The starting design is a nanobody that sits on the strands and neighbouring loops of its target, a C-type lysozyme inhibitor domain-containing protein from Robbsia andropogonis.

Target sequence: MRHGSNARDHHAAAKSLTVPQIQVWTQNTIRYQCDGRKSLTVHYSNAKNEQSFALLNVKDRDMLFVNVSAASGSKYVAGQYSWWTKGPQGTLRDDFAGDNGTDLLTNCKAQQ

Starting binder: EVQLVESGGGLVQAGGSLRLSCVASGITFDRIMMAWYRQPPGNERDWVATILLSVPSYADSVKGRFTVSRDNAKNTLYLQMNSLEPEDTATYYCWDFNEDIWGQGTLVTVSS

Computed backbone of the complex, before any changes:
Amino acid sequence: MRHGSNARDHHAAAKSLTVPQIQVWTQNTIRYQCDGRKSLTVHYSNAKNEQSFALLNVKDRDMLFVNVSAASGSKYVAGQYSWWTKGPQGTLRDDFAGDNGTDLLTNCKAQQ
Amino acid sequence: EVQLVESGGGLVQAGGSLRLSCVASGITFDRIMMAWYRQPPGNERDWVATILLSVPSYADSVKGRFTVSRDNAKNTLYLQMNSLEPEDTATYYCWDFNEDIWGQGTLVTVSS
């Protein structure tokens, strides 16, 4: 057992989520530059079962977002958070903060 | 050197259909993101549809009528346009995220 001082000192290594039933056939990473000199890196994955995912960091936590139906653009959700894109632009929101949600990152533009 | 060439535009009556093509030349067609934009006469260029890896997304005004797709073997991005309306009249442009390049456009005119 490695030495550690975190809550997992109950001598179990953290396990990764593995879902072999879902075959991913395309993956890529897009970096975004947002307002306030902020940036966001999004790892997109598309599965053969027609699901799509976006892995990104929200408030210092890596969160797996799942694509859902949207009237315009592409919307990915994880808990109370949404990543909503229209072409090369996106907005990260906390949909449950305040009366109508709060933008966490705005005017995010995809970078080559 | 990558070049994008759109084709398939023309004059069509309202309710009709057209399929636009955008052929990429100069490199392998494994693009992260490609999009269609349109510029109506006297107006700014508007986002129409995007394909990110293999996931399409659409502007609200075209959702349900337009379908974006691509054929990597032919290095071609397509836009199938059904139930065309006079408001769809515009020059249609193909855009490639990887190279940040545009085609020269193909004119679509929808008559009432």

Numbering runs sequentially along each chain, without an antibody scheme. The binder's CDR2 stretches from target T26, Y44 and N46 to the loop at G73. Binder M33, W47, T50 and W95 gather around target G87 and P88, while F97 in CDR3 rests on the target's C-terminal end.

Every structure, gain and loss described here is a computed estimate, not a measurement. Each round mutates the parent sequence, meaning the best design so far.

## Round 1: P56I and Y58K

In CDR2, P56 grazes target S74, and Y58 hydrogen-bonds to target G73, backbone to backbone. True or false: with P56I and Y58K, predicted binding falls below that of the parent sequence.

Result: True, it falls. K58 keeps the backbone bond, while I56 finds no lasting contact. Losing proline's rigidity may matter, but neither mutation is tested alone.

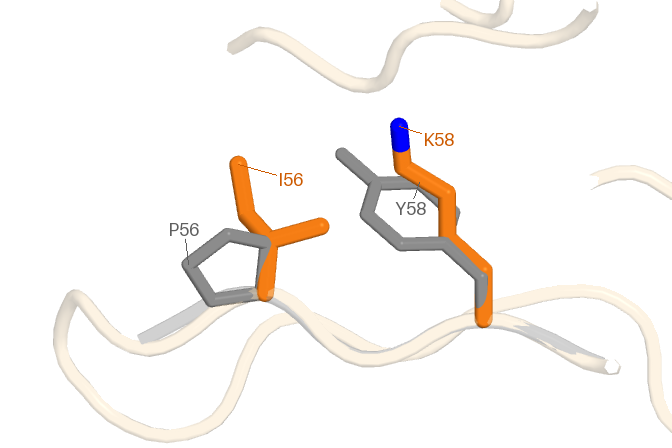
P56I and Y58K, with old side chains gray and new ones orange; target residues, blue in other close-ups, are too distant to appear. The close-ups each come from a single predicted structure, whose polar contacts are dashed; the text goes by what most predictions agree on, which may be fewer bonds.

## Round 2: L52R and D100Q

L52 in CDR2 lies against target Y44, and D100 in CDR3 brushes target Q112. What do L52R and D100Q do to binding strength?

Result: Predicted strength drops sharply, and the binder cannot be placed reliably. A long, charged arginine may suit the aromatic patch poorly, though D100Q could contribute.

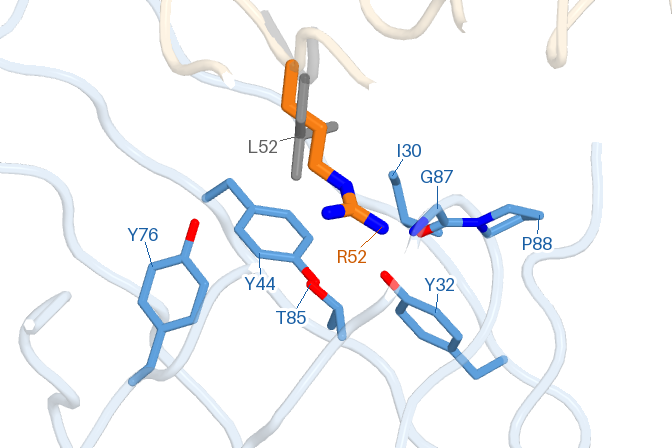
L52R laid onto the parent's pose, near target Y32, Y44 and Y76.

## Round 3: S57T

S57 in CDR2 nestles against target G73 and S74. Does the S57T variant bind less or more avidly than the parent sequence?

Result: Far less avidly, by prediction, with no dependable binding position. Threonine keeps the hydroxyl and adds only a methyl group, which suggests very little spare room here.

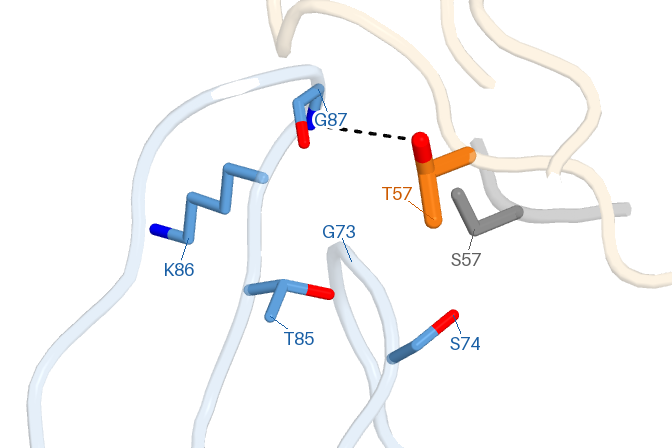
S57T beside target G73, S74 and K86.

## Round 4: S57N and F97L

Binder S57 meets the target's G73 loop, while F97 in CDR3 covers target A110, Q111 and Q112. Is S57N with F97L expected to enhance or reduce affinity?

Result: It is expected to reduce affinity greatly, and no convincing complex emerges. Asparagine may crowd the serine's site, although F97L also removes an aromatic ring.

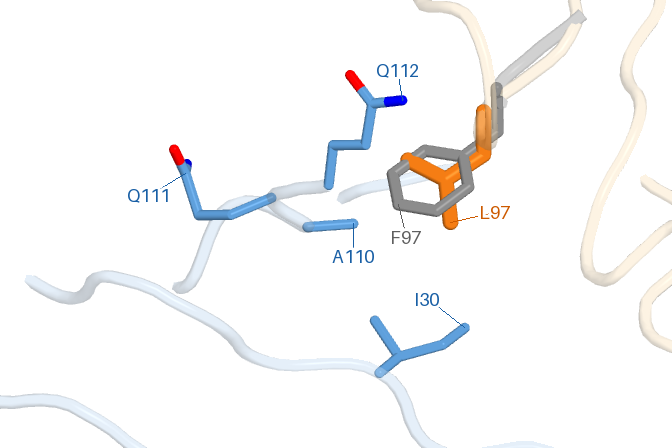
F97L with target I30, A110, Q111 and Q112.

## Round 5: S57V and F97L

The same binder residues change, S57 beside target G73 and F97 on the target's tail. Statement: S57V with F97L would impair recognition. True?

Result: True, modelled recognition suffers badly, and the binder's placement is uncertain. Valine branches like threonine and lacks a hydroxyl, so it plausibly fits poorly, but its effect is mixed with that of F97L.

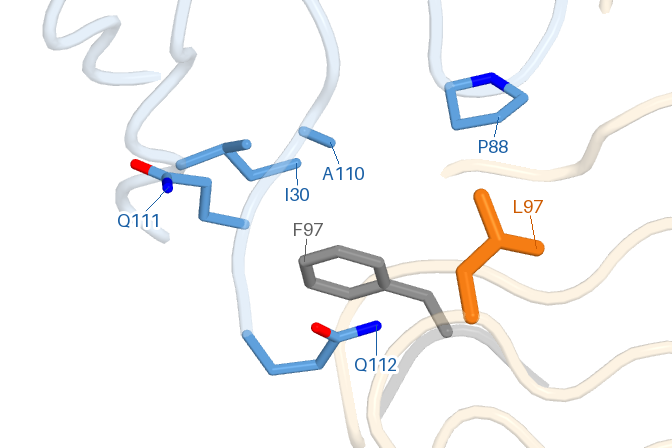
F97L superimposed on the parent's pose, near target P88, A110 and Q112.

## Round 6: S54H and N98Q

S54 in CDR2 hydrogen-bonds to target N46, and N98 in CDR3 just reaches target Q112. Would ordering S54H with N98Q give you a better binder?

Result: No, a worse one is predicted. H54 bonds to target W25 and leans on W25 and N46, Q98 makes a backbone bond with target Q112, and binder D60 meets target A71. These additions do not explain the decline, though the lost hydrogen bond to N46 might.

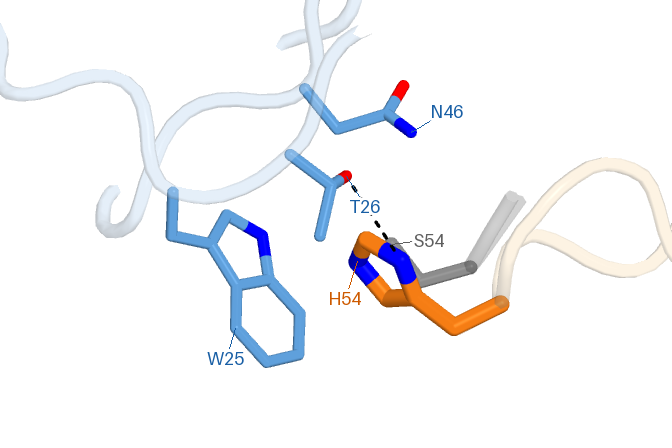
S54H with target W25, T26 and N46.

## Round 7: T50R

T50 in CDR2 rests on target G87. True or false: with T50R, the binder no longer binds as well as the parent sequence.

Result: True, predicted binding is much weaker, with no trustworthy pose. Glycine lets a partner approach its backbone closely, probably leaving too little space for arginine.

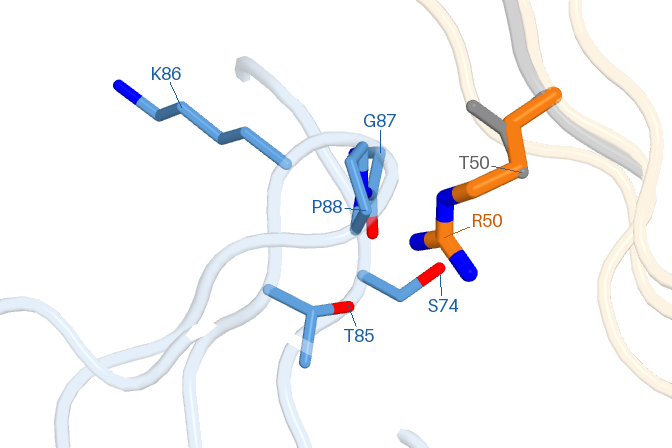
T50R laid onto the parent's pose, beside target K86, G87 and P88.

## Round 8: V55Y

V55 in CDR2 touches target N46. How does V55Y affect binding strength?

Result: Computed strength decreases. Y55 keeps the N46 contact and also reaches target S52, so the contacts alone give no reason. A bulky ring may be a poor match for these small polar residues.

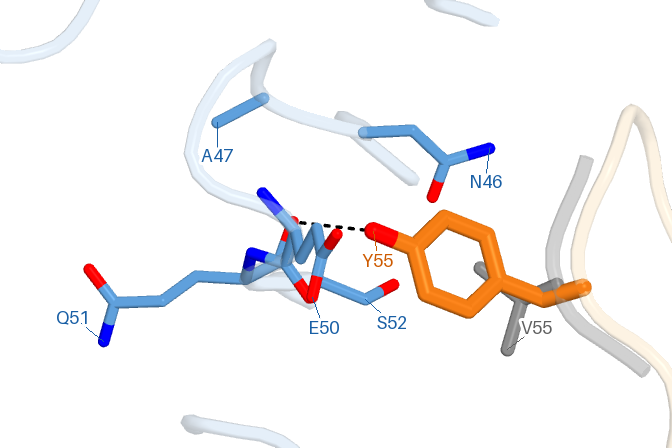
V55Y near target N46, E50 and S52.

## Round 9: F97L

Binder F97 lies along target A110 to Q112, with a backbone hydrogen bond to Q112. With F97L alone, is binding less or more avid?

Result: Less avid, in the prediction. L97 holds A110 and Q111 but loses Q112, probably because leucine covers less of the tail. Elsewhere, binder Y37 and D60 gain contacts and L53 leaves target Q27. The decline is milder than in rounds 4 and 5, implying that the S57 mutations add harm of their own.

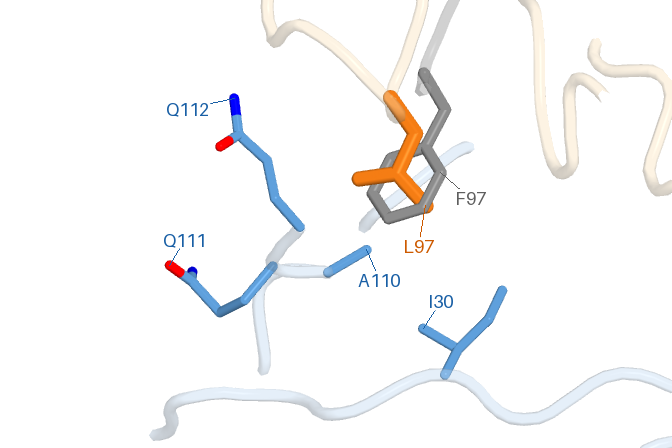
F97L against target I30, A110, Q111 and Q112.

## Round 10: F29S

F29 in CDR1 has no persistent contact with the target. Is F29S expected to be affinity-enhancing or affinity-reducing?

Result: It is expected to be enhancing, and F29S joins the parent sequence. S29 has no stable contact either, although binder D100 now settles against target Q112. The contacts offer no direct explanation; an effect on loop shape is possible.

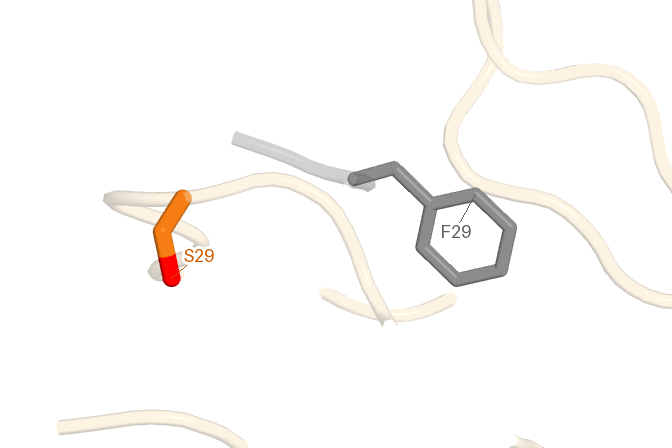
F29S, with the old binder laid onto the new pose and no target residue near enough to draw.

## Round 11: V55T and Y58R

In CDR2, V55 now only skims target N46 and S52, and Y58 pairs with the backbone of target G73. Statement: V55T with Y58R would impair recognition. True?

Result: Not true; predicted recognition improves, and both mutations are carried forward. T55 hydrogen-bonds to N46 and S52, and R58 preserves the backbone pairing, although binder L53 loses target N28. Threonine offers these polar partners a hydroxyl at about valine's size, a likely benefit that cannot be separated from Y58R.

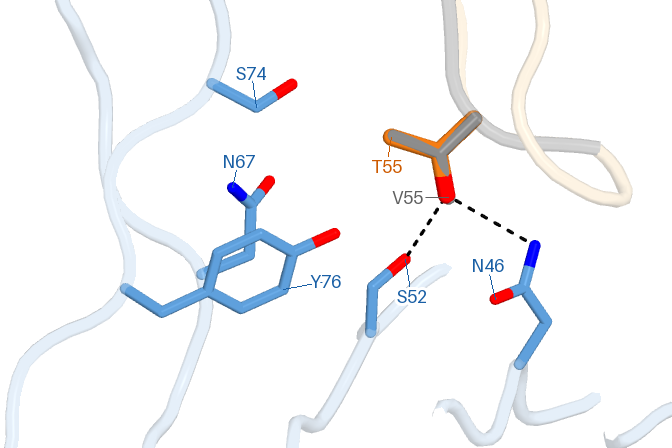
V55T among target N46, S52, N67 and Y76.

## Round 12: L53Y

L53 in CDR2 tucks among target T26, Q27, Y44 and N46. Would choosing L53Y give you a better binder than you have now?

Result: No, a far worse one is predicted, without a reliable pose. Tyrosine's longer, rigid side chain probably cannot fit where leucine does.

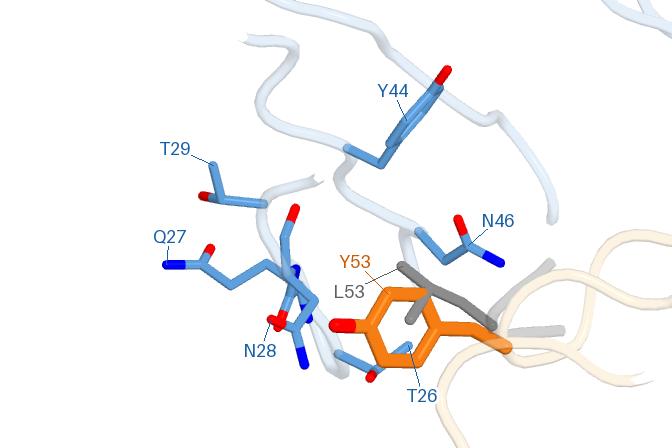
L53Y overlaid on the parent's pose, among target T26, Q27, Y44 and N46.

## Round 13: T50N and S54K

In CDR2, T50 contacts target G87, while S54 touches target W25 and bonds to N46. True or false: with T50N and S54K, the binder binds less well than the parent sequence.

Result: False; it is predicted to bind better, and both mutations are kept. N50 hydrogen-bonds to the G87 backbone. K54 lies along target W25, T26 and N46, with a backbone bond to N46. Binder S57 also gains a bond to the target G73 backbone. Asparagine's amide and lysine's long carbon chain may both help, but their shares are unknown.

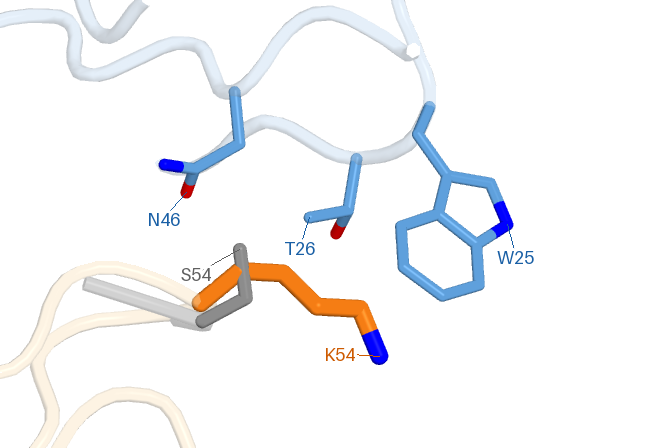
S54K alongside target W25, T26 and N46.

## Round 14: L53S

Binder L53 now sits against target T26, Q27, N28 and Y44. What is the impact of L53S on binding strength?

Result: Modelled strength falls steeply. S53 hydrogen-bonds to N28, but leucine's packing disappears, as does the backbone bond between binder K54 and target N46. A polar bond apparently cannot replace a well-filled site.

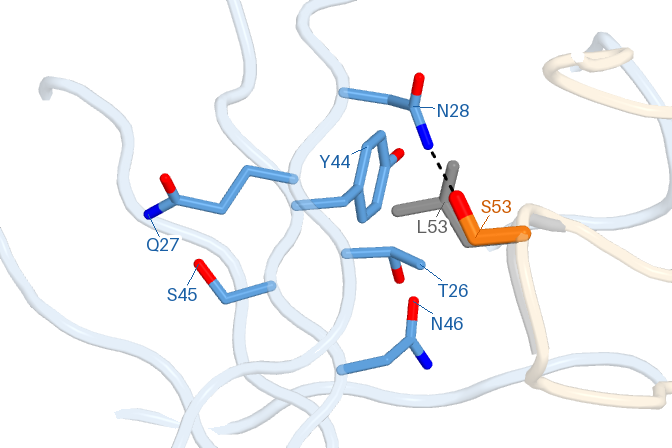
L53S with target T26, Q27, N28 and Y44.

## Round 15: K54S and T55V

Binder K54 spans target W25, T26 and N46, and T55 bonds to target N46 and S52. K54S and T55V restore the starting residues. Does this variant bind less or more avidly?

Result: Much less avidly, as computed. S54 bonds to N46 but lacks lysine's packing, V55 makes only glancing contacts, and binder S57 loses its bonds to the backbone of target G73 and S74. This suggests that K54 and T55, as a pair, help seat CDR2.

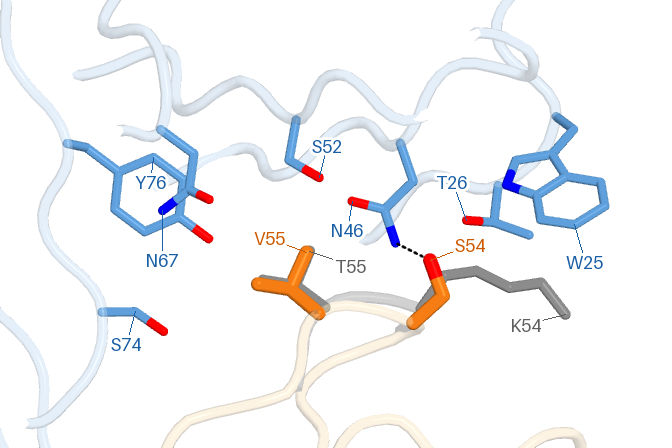
K54S and T55V near target W25, T26, N46 and S52.

## Round 16: L52V and S57K

In CDR2, L52 presses on target Y44, and S57 hydrogen-bonds to target G73 and S74. Should L52V with S57K raise or lower affinity?

Result: It is expected to lower affinity greatly, and no credible pose is found. Valine may fall short of Y44, and lysine may be too large for the serine's site; either could be responsible.

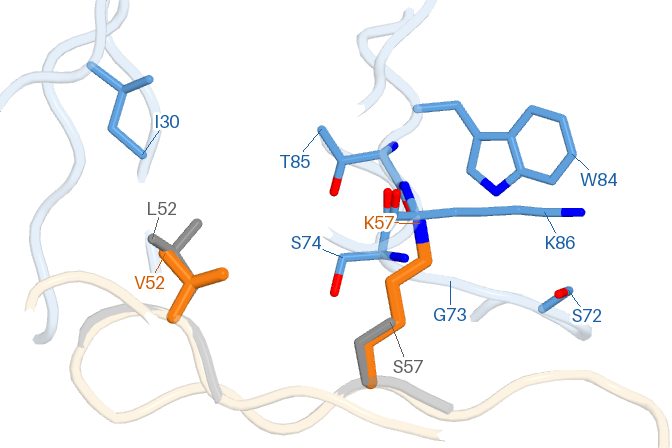
L52V and S57K laid onto the parent's pose, near target I30, G73, S74 and K86.

## What the predictions favor

The best design comes from round 13 and carries F29S, T50N, S54K, V55T and Y58R. It is predicted to bind far better than the starting design, with a confidently modelled interface.

Final binder: EVQLVESGGGLVQAGGSLRLSCVASGITSDRIMMAWYRQPPGNERDWVANILLKTPSRADSVKGRFTVSRDNAKNTLYLQMNSLEPEDTATYYCWDFNEDIWGQGTLVTVSS

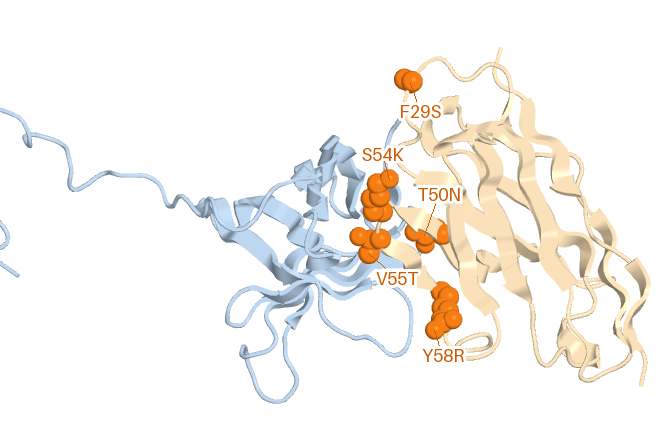
The final complex, with the target pale blue, the binder pale orange and the side chains that differ from the start as orange spheres.

The predictions favor an interface carried by CDR2. Leucines at binder 52 and 53 suit the strand surface around target Y44, and a small serine at 57 suits target G73 and S74. Position 58 bonds through its backbone with every side chain tried. Asparagine at 50 for the target G87 backbone, lysine at 54 along target W25, and threonine at 55 for target N46 and S52 are also favored, though each arrives in a paired mutation.

Outside CDR2, the predictions prefer phenylalanine to leucine at binder 97 and serine to phenylalanine at 29. Binder I32, M33, W47 and W95 supply further packing but are never varied. The changes to avoid, on this computed evidence, are enlarging S57, swapping L53 for serine or tyrosine, and placing arginine at 50 or tyrosine at 55.